Designing a minibinder for Pleckstrin homology-like domain family A member 2

The target is Pleckstrin homology-like domain family A member 2, from Xenopus tropicalis.

Target sequence: MSVCGGAPPPAILKEGDLEKRSDSFLQLWKKRRCVLTADGLHLYSDARKRGKAKVLRFDSLAKLECVEWKGERVYFTLVTLGGQEIDFRCRERSRWNAEITLALVGFQNRRAVRELRERKEHQARDNGERLRSWGP

Starting binder sequence: MDMEVELREEDGRYILIVRFVNGSEIEFVFSELREVVEIYPPGELVYTDEDGNERSVRVDPSEIRRR

Co-folded model of the target and the binder:
Amino acid sequence: MSVCGGAPPPAILKEGDLEKRSDSFLQLWKKRRCVLTADGLHLYSDARKRGKAKVLRFDSLAKLECVEWKGERVYFTLVTLGGQEIDFRCRERSRWNAEITLALVGFQNRRAVRELRERKEHQARDNGERLRSWGP
Amino acid sequence: MDMEVELREEDGRYILIVRFVNGSEIEFVFSELREVVEIYPPGELVYTDEDGNERSVRVDPSEIRRR
């Protein structure tokens, strides 16, 4: 069994089983082996992680919504930028909802820092050009 | 400028709003305060700043804004 590509695999923040609601007519809950990384949630069809994971990339997610607590289970939804809702449930002690939330916040923080740095660089270049008449 | 957090209670739900240095924000909606508190024990949300240093922002449940 080989891992993807020539790049080292991303660090695993959490690995375990997470139930995802099926897209089928019956909308059954299906157990998926999941791996959480800094850039997304990877869903495998079985515990051996054979084959390609379906990847819910954080850059394609808008938010995590509507965590509901029923008995020992927590229900939560990941919402994509396209408006698709993907429903999950887990045992409360597994902390899947909390760990995914923390990872998503971390991702968005890194993106925000990068964007701010780029914005400041553009602003400095524009101000310098006005003051020094470098360009048009 | 640092990451900021706000915690509100609205219509029996708890809303965690995280604001980032670029002006963007993410909103998380939880059904129970317990869930929010368990995200950041002991009440600090840890993040990496512009310089790559580990920082934290305090989230205090006693400061919940209620409606």

All structures and binding outcomes here are computed predictions, with no experimental measurements behind them.

Trial 1. What is the predicted binding consequence of V21→P + E38→R + T48→V in the starting binder?

Result: Decline. The binder's loop residue V21 touches target A112, V113 and L116, whereas proline reaches only L116. Helix residue R38 gains a salt bridge to target E92, and strand residue V48 keeps the backbone hydrogen bond to target N109. The lost nonpolar contact may outweigh the new charge pair.

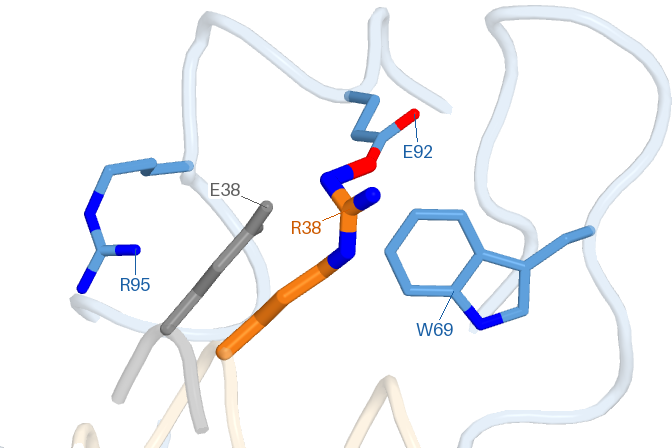
E38→R beside target W69, E92 and R95, with the old side chain gray, the new one orange and target residues blue. Only one of the repeated predictions is pictured each time, with dashes for its possible hydrogen bonds; some don't hold up in repeat predictions, and the text doesn't count them.

Trial 2. How does N22→D + I26→L affect the computed favourability of binding?

Result: It is essentially unaffected, so the starting design remains the current lead. In the binder's loop, D22 still touches target A112 and E115 but loses asparagine's hydrogen bonds to E115 and R119. On the strand, leucine covers target L104 and Q108 as isoleucine does, a conservative exchange of hydrophobic shapes.

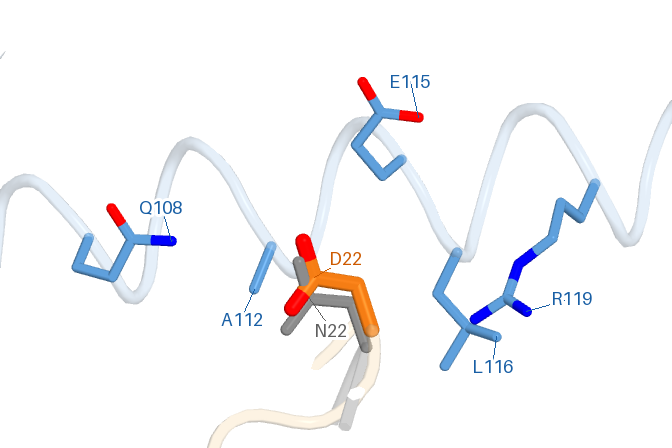
N22→D with target A112, E115 and R119.

Trial 3. Is R13→Y + E35→P + E38→H predicted to make a better binder?

Result: No, a worse one. Binder strand residue 13 loses its faint contact with target C66 and V67. P35 lies against target V67 and W69, and H38 hydrogen-bonds to target E92, but binder E50 loses its bonds to target R117 and K120. Proline may also strain the binder's helix, though its effect is not isolated.

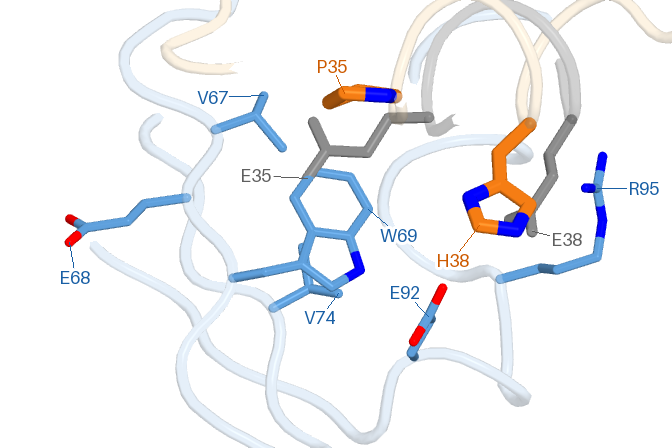
E38→H and E35→P with target V67, W69, E92 and R95.

Trial 4. Does E32→Y + E50→W disrupt the modelled association with the target?

Result: Yes, association is weakened. Both positions lie in binder loops. Y32 loses glutamate's contact with target W69, and binder E35 also leaves that ring. W50 spreads over target V113, L116, R117, R130 and L131 but forfeits the salt bridge to K120. Broader coverage apparently does not repay these losses.

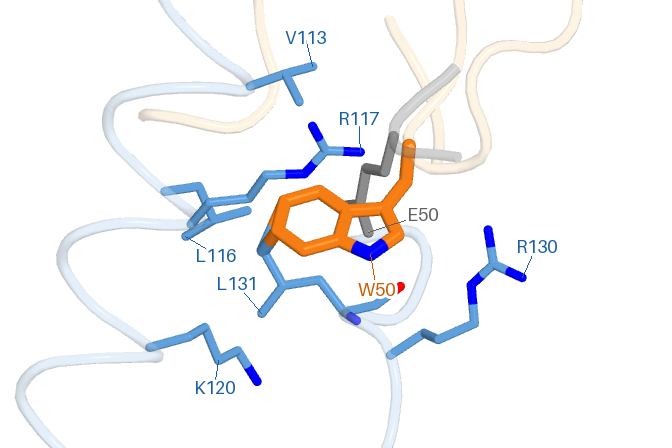
E50→W with target V113, L116, R117, K120, R130 and L131.

Trial 5. What word describes the predicted effect of N22→E + E35→N + I39→W on binding?

Result: Decline, and a large one. The binder can no longer be placed reliably, so its new contacts are unknown. In the current lead, helix residue I39 nestles against target A98, T101 and L102. Tryptophan may be too bulky there, particularly as E35→N could be accommodated by size alone, but the loop substitution at 22 could also contribute.

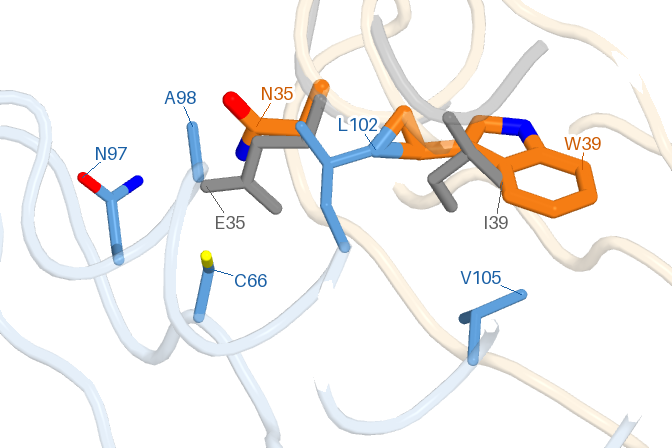
I39→W and E35→N with target C66, A98 and L102, the old binder overlaid on the new pose.

Trial 6. What happens to the predicted favourability of binding with E32→D + T48→V?

Result: It goes down. D32 keeps the contact with target W69, and V48 keeps the backbone bond to target N109. Elsewhere, binder M3 and V18 leave target V105 while the binder's helix gains polar contacts. These mixed changes offer no clear explanation.

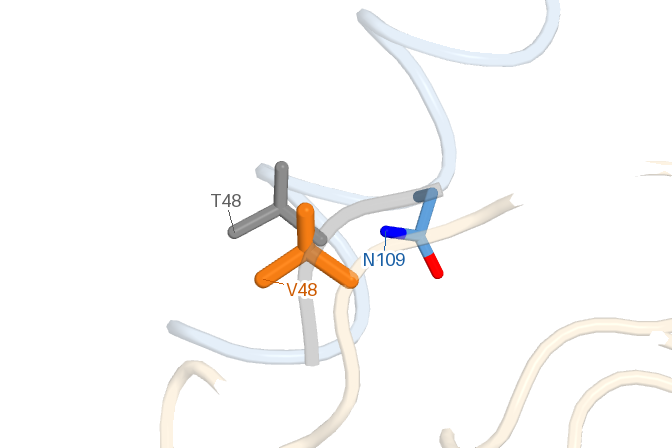
T48→V beside target N109.

Trial 7. Does E35→N alone make a better binder in the predictions?

Result: No, it is about the same. Asparagine keeps this helix position against target W69 and also reaches V67. The binder seems not to need a negative charge here, which suggests that the decline in trial 5 involves the other substitutions.

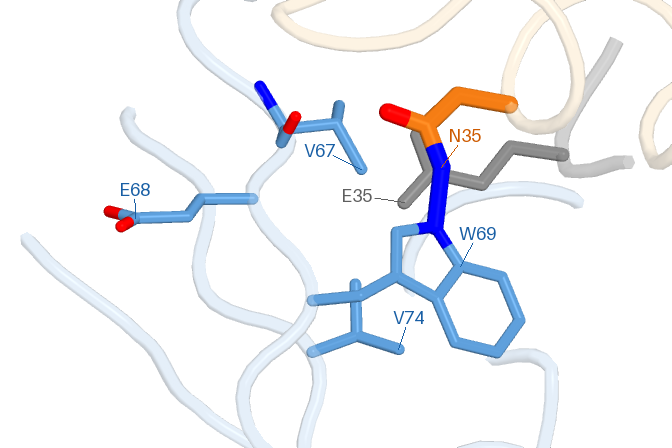
E35→N with target V67, E68, W69 and V74.

Trial 8. Is N22→D + F30→Y + T48→I expected to disrupt association?

Result: No, predicted association is promoted, and all three substitutions enter the current lead. D22 stays against target A112 without asparagine's hydrogen bonds. Strand residue Y30, like phenylalanine, only grazes target T101, and I48 retains the backbone bond to target N109. Binder L45 replaces M3 and V18 against target V105. These contacts do not reveal which substitution helps.

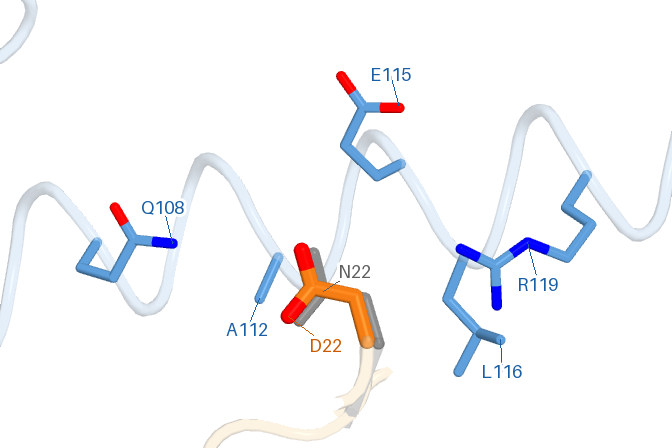
N22→D with target Q108, A112, E115, L116 and R119.

Trial 9. What is the computed binding consequence of F28→Y + E35→M?

Result: None, or nearly so. Binder strand residue F28 sits among target L64, T101, L104 and V105. Tyrosine keeps only V105 of these but hydrogen-bonds to target Q108, while M35 adds target C66 and E68 to its W69 contact. The gains may offset the lost hydrophobic packing. Neither substitution is kept.

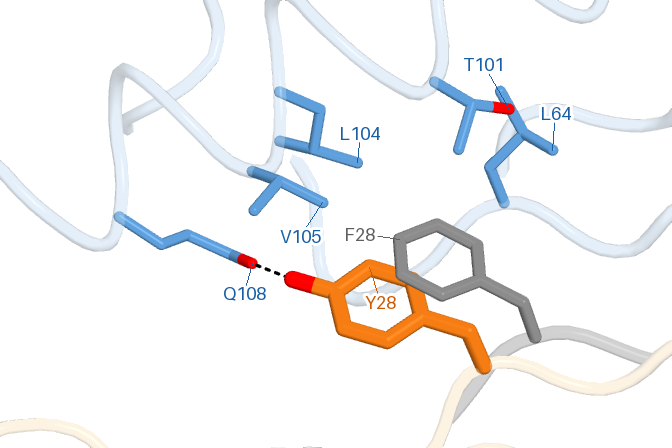
F28→Y with target L64, T101, L104, V105 and Q108.

Trial 10. How is the modelled favourability of binding affected by E38→R?

Result: It probably goes down. Binder E38 rests on target W69 and makes a backbone hydrogen bond with R95, but lies near the like charge of target E92. Although a positive side chain looks attractive there, arginine holds no lasting target contact in this variant. Fit may matter more than charge alone.

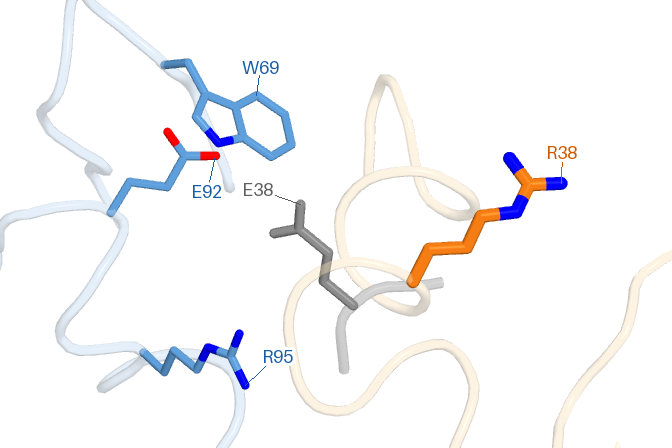
E38→R with target W69, E92 and R95.

Trial 11. Should E38→I + Y40→I be expected to give a better binder?

Result: No, a far worse one is predicted, with no dependable bound arrangement. In the current lead, E38 meets target W69 and R95, and loop residue Y40 covers target L102. Isoleucine branches close to the backbone and may fit this helix and loop poorly, but the two effects cannot be separated.

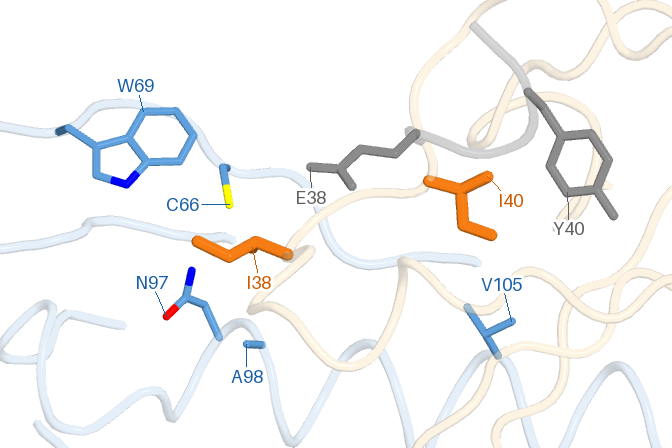
E38→I + Y40→I with target W69, A98 and V105, the old binder overlaid on the new pose.

Trial 12. Does D22→F + F28→Q disrupt the predicted association?

Result: Yes, severely, and the binder's placement becomes uncertain. Glutamine puts a polar amide where F28 meets the largely hydrophobic patch around target L64 and L104, a plausible cost. A large ring replacing D22, beside target A112, may add to it.

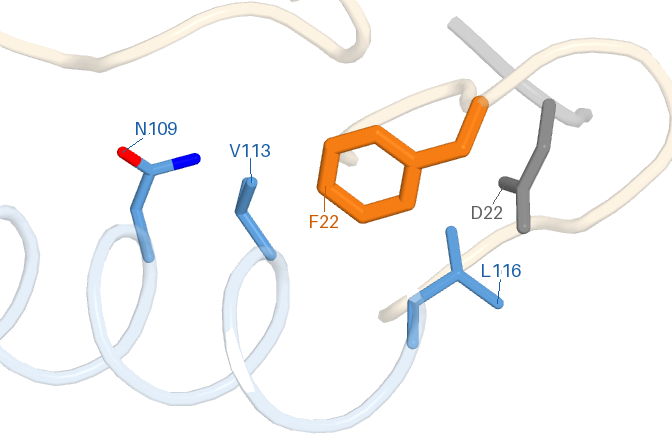
D22→F with target N109, V113 and L116, the old binder overlaid on the new pose.

Trial 13. Which word sums up the modelled binding effect of F20→S + F28→Y?

Result: Decline, a steep one, with no trustworthy new contacts to inspect. Binder strand residue F20 spans target V105, Q108, N109 and A112, a stretch of helix that small, polar serine could hardly cover. Since Y28 is tolerated in trial 9, losing the ring at 20 is the likelier cause.

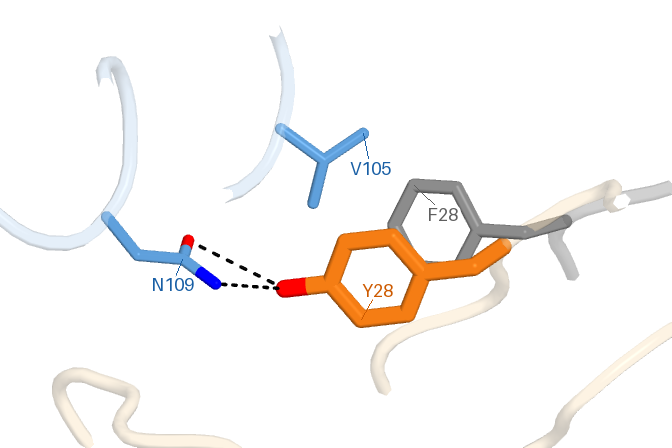
F28→Y with target V105 and N109, the old binder overlaid on the new pose.

Trial 14. How does the computed favourability of binding respond to I39→T + R58→P?

Result: It goes up, and both substitutions join the current lead. I39 touches target A98 and L102, while the smaller threonine touches A98 and T101, and binder M3 regains target V105. Strand position 58 has no stable target contact either way. Threonine may suit this partly polar spot, or proline may act through the binder's fold.

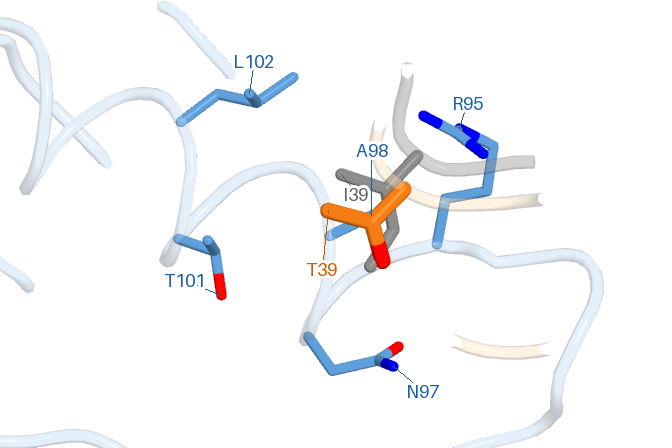
I39→T with target A98, T101 and L102.

Trial 15. Does S31→K + E35→N + G43→I make a better predicted binder?

Result: No, a much worse one. Binder loop residue 31 goes from glancing contact to a salt bridge with target E68 and a backbone bond with V67. Binder V29 also pairs with target V67, suggesting a shifted strand alignment, while N35 only brushes target W69. Position 43 stays off the target, but replacing flexible glycine could strain its loop.

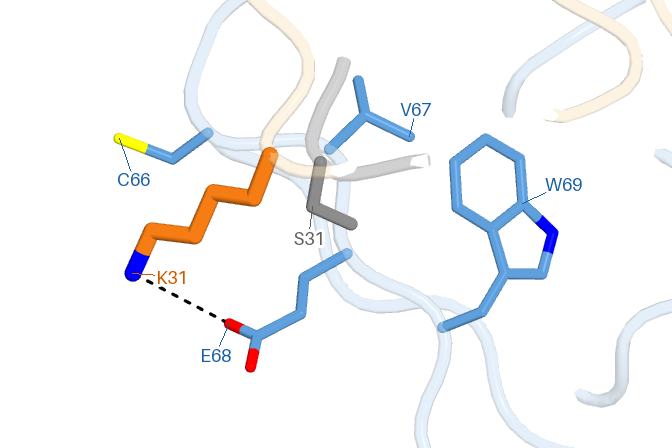
S31→K with target C66, V67, E68 and W69.

Trial 16. Is the computed association disrupted by I26→T + E38→Y + E50→H?

Result: Yes, greatly. T26 hydrogen-bonds to target Q108 but gives up target L104, as does binder F28. H50 loses glutamate's contacts with target V113, R117 and K120. Y38 lies against target W69, E92, R95 and A98, yet this apparently cannot compensate for the missing hydrophobic contact and salt bridge.

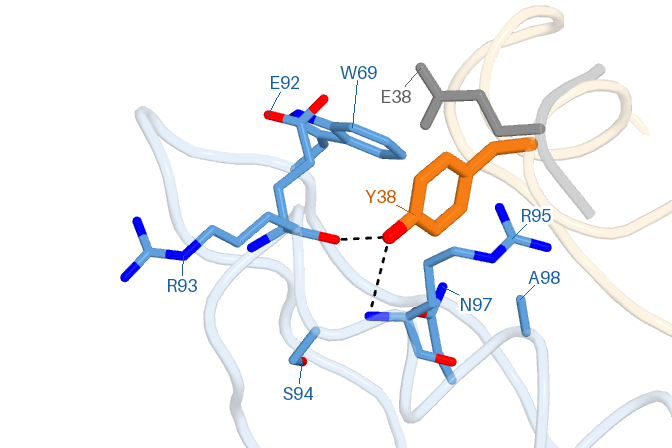
E38→Y with target W69, E92, R95 and A98.

Trial 17. What does E38→P mean for predicted binding?

Result: Decline, by a wide margin. Proline loses the backbone bond to target R95 and touches L102 instead, while binder R34 leaves target W69. With a rigid ring and no backbone amide hydrogen, proline probably distorts the helix and changes how the binder sits.

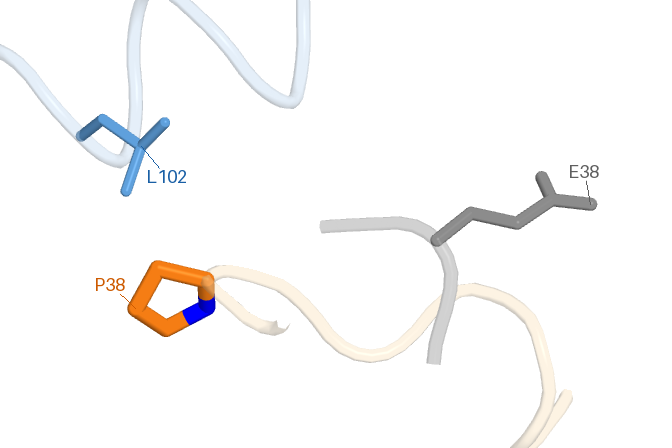
E38→P with target L102, the old binder overlaid on the new pose.

Trial 18. What does I26→M do to the predicted favourability of binding?

Result: It goes up slightly, and M26 enters the current lead. Methionine touches the same target residues as isoleucine, L104 and Q108, so the contacts do not explain the gain. Its flexible, unbranched chain may settle a little better against the target helix.

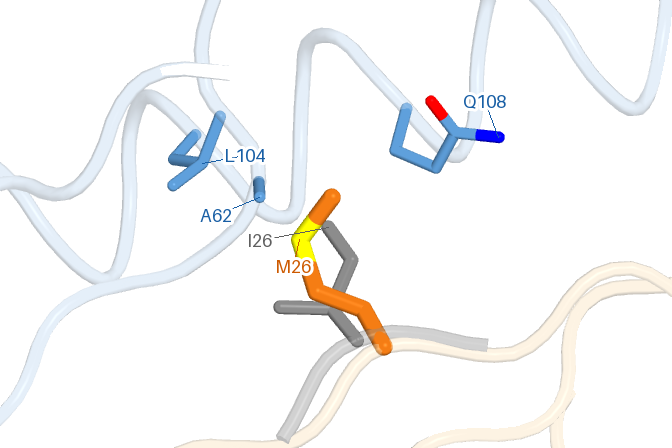
I26→M with target A62, L104 and Q108.

Trial 19. Is the binder predicted to be better with Y40→V + I48→S?

Result: No, far worse, so neither substitution is kept. V40 loses tyrosine's contact with target L102, S48 loses the backbone bond to target N109, and binder E38 parts from target W69 and R95. Valine may be too short, and serine may support the strand less well than isoleucine.

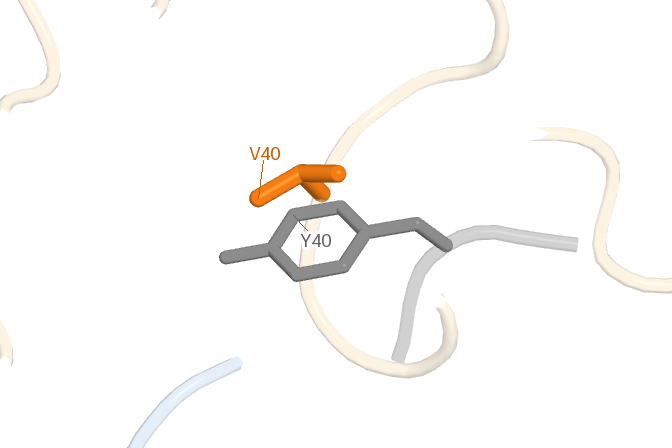
Y40→V, with the old binder overlaid on the new pose and no target residue near enough to draw.

The best design overall carries N22→D + I26→M + F30→Y + I39→T + T48→I + R58→P and is predicted to bind far better than the start.

Final binder sequence: MDMEVELREEDGRYILIVRFVDGSEMEFVYSELREVVETYPPGELVYIDEDGNERSVPVDPSEIRRR

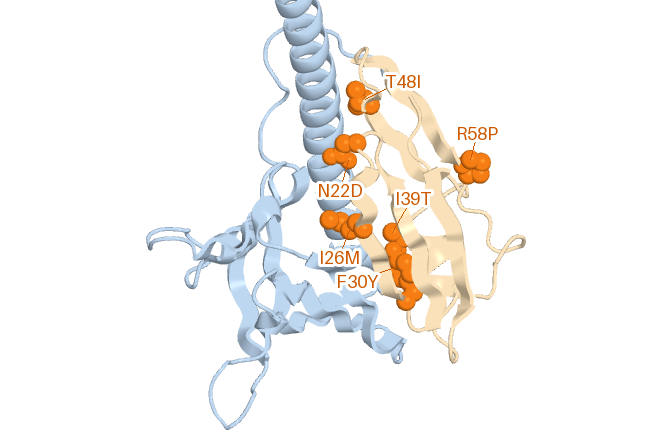
The final complex, with the target pale blue, the binder pale orange and substituted side chains as orange spheres.

The predictions favour a binder that covers the target helix around L104, V105 and A112 with hydrophobic side chains: aromatic rings at binder positions 20 and 28, valine at 21 and, by a small margin, methionine at 26. Backbone hydrogen bonds join binder V29 and S31 to the target strand around C66, and binder I48 to target N109.

Around this core, the favoured binder has glutamate at 38 against target W69 and R95, compact threonine at 39 beside target A98, tyrosine at 40 over target L102, and glutamate at 50 paired with target K120. Binder position 35 is more forgiving, accepting asparagine or methionine. The predictions discourage proline in the binder's helix, great bulk at 39, loss of the rings at 20, 28 and 40, and replacement of E38 or E50, even when new contacts appear. Most of these preferences are inferred from combined substitutions, so they remain tentative for any single position.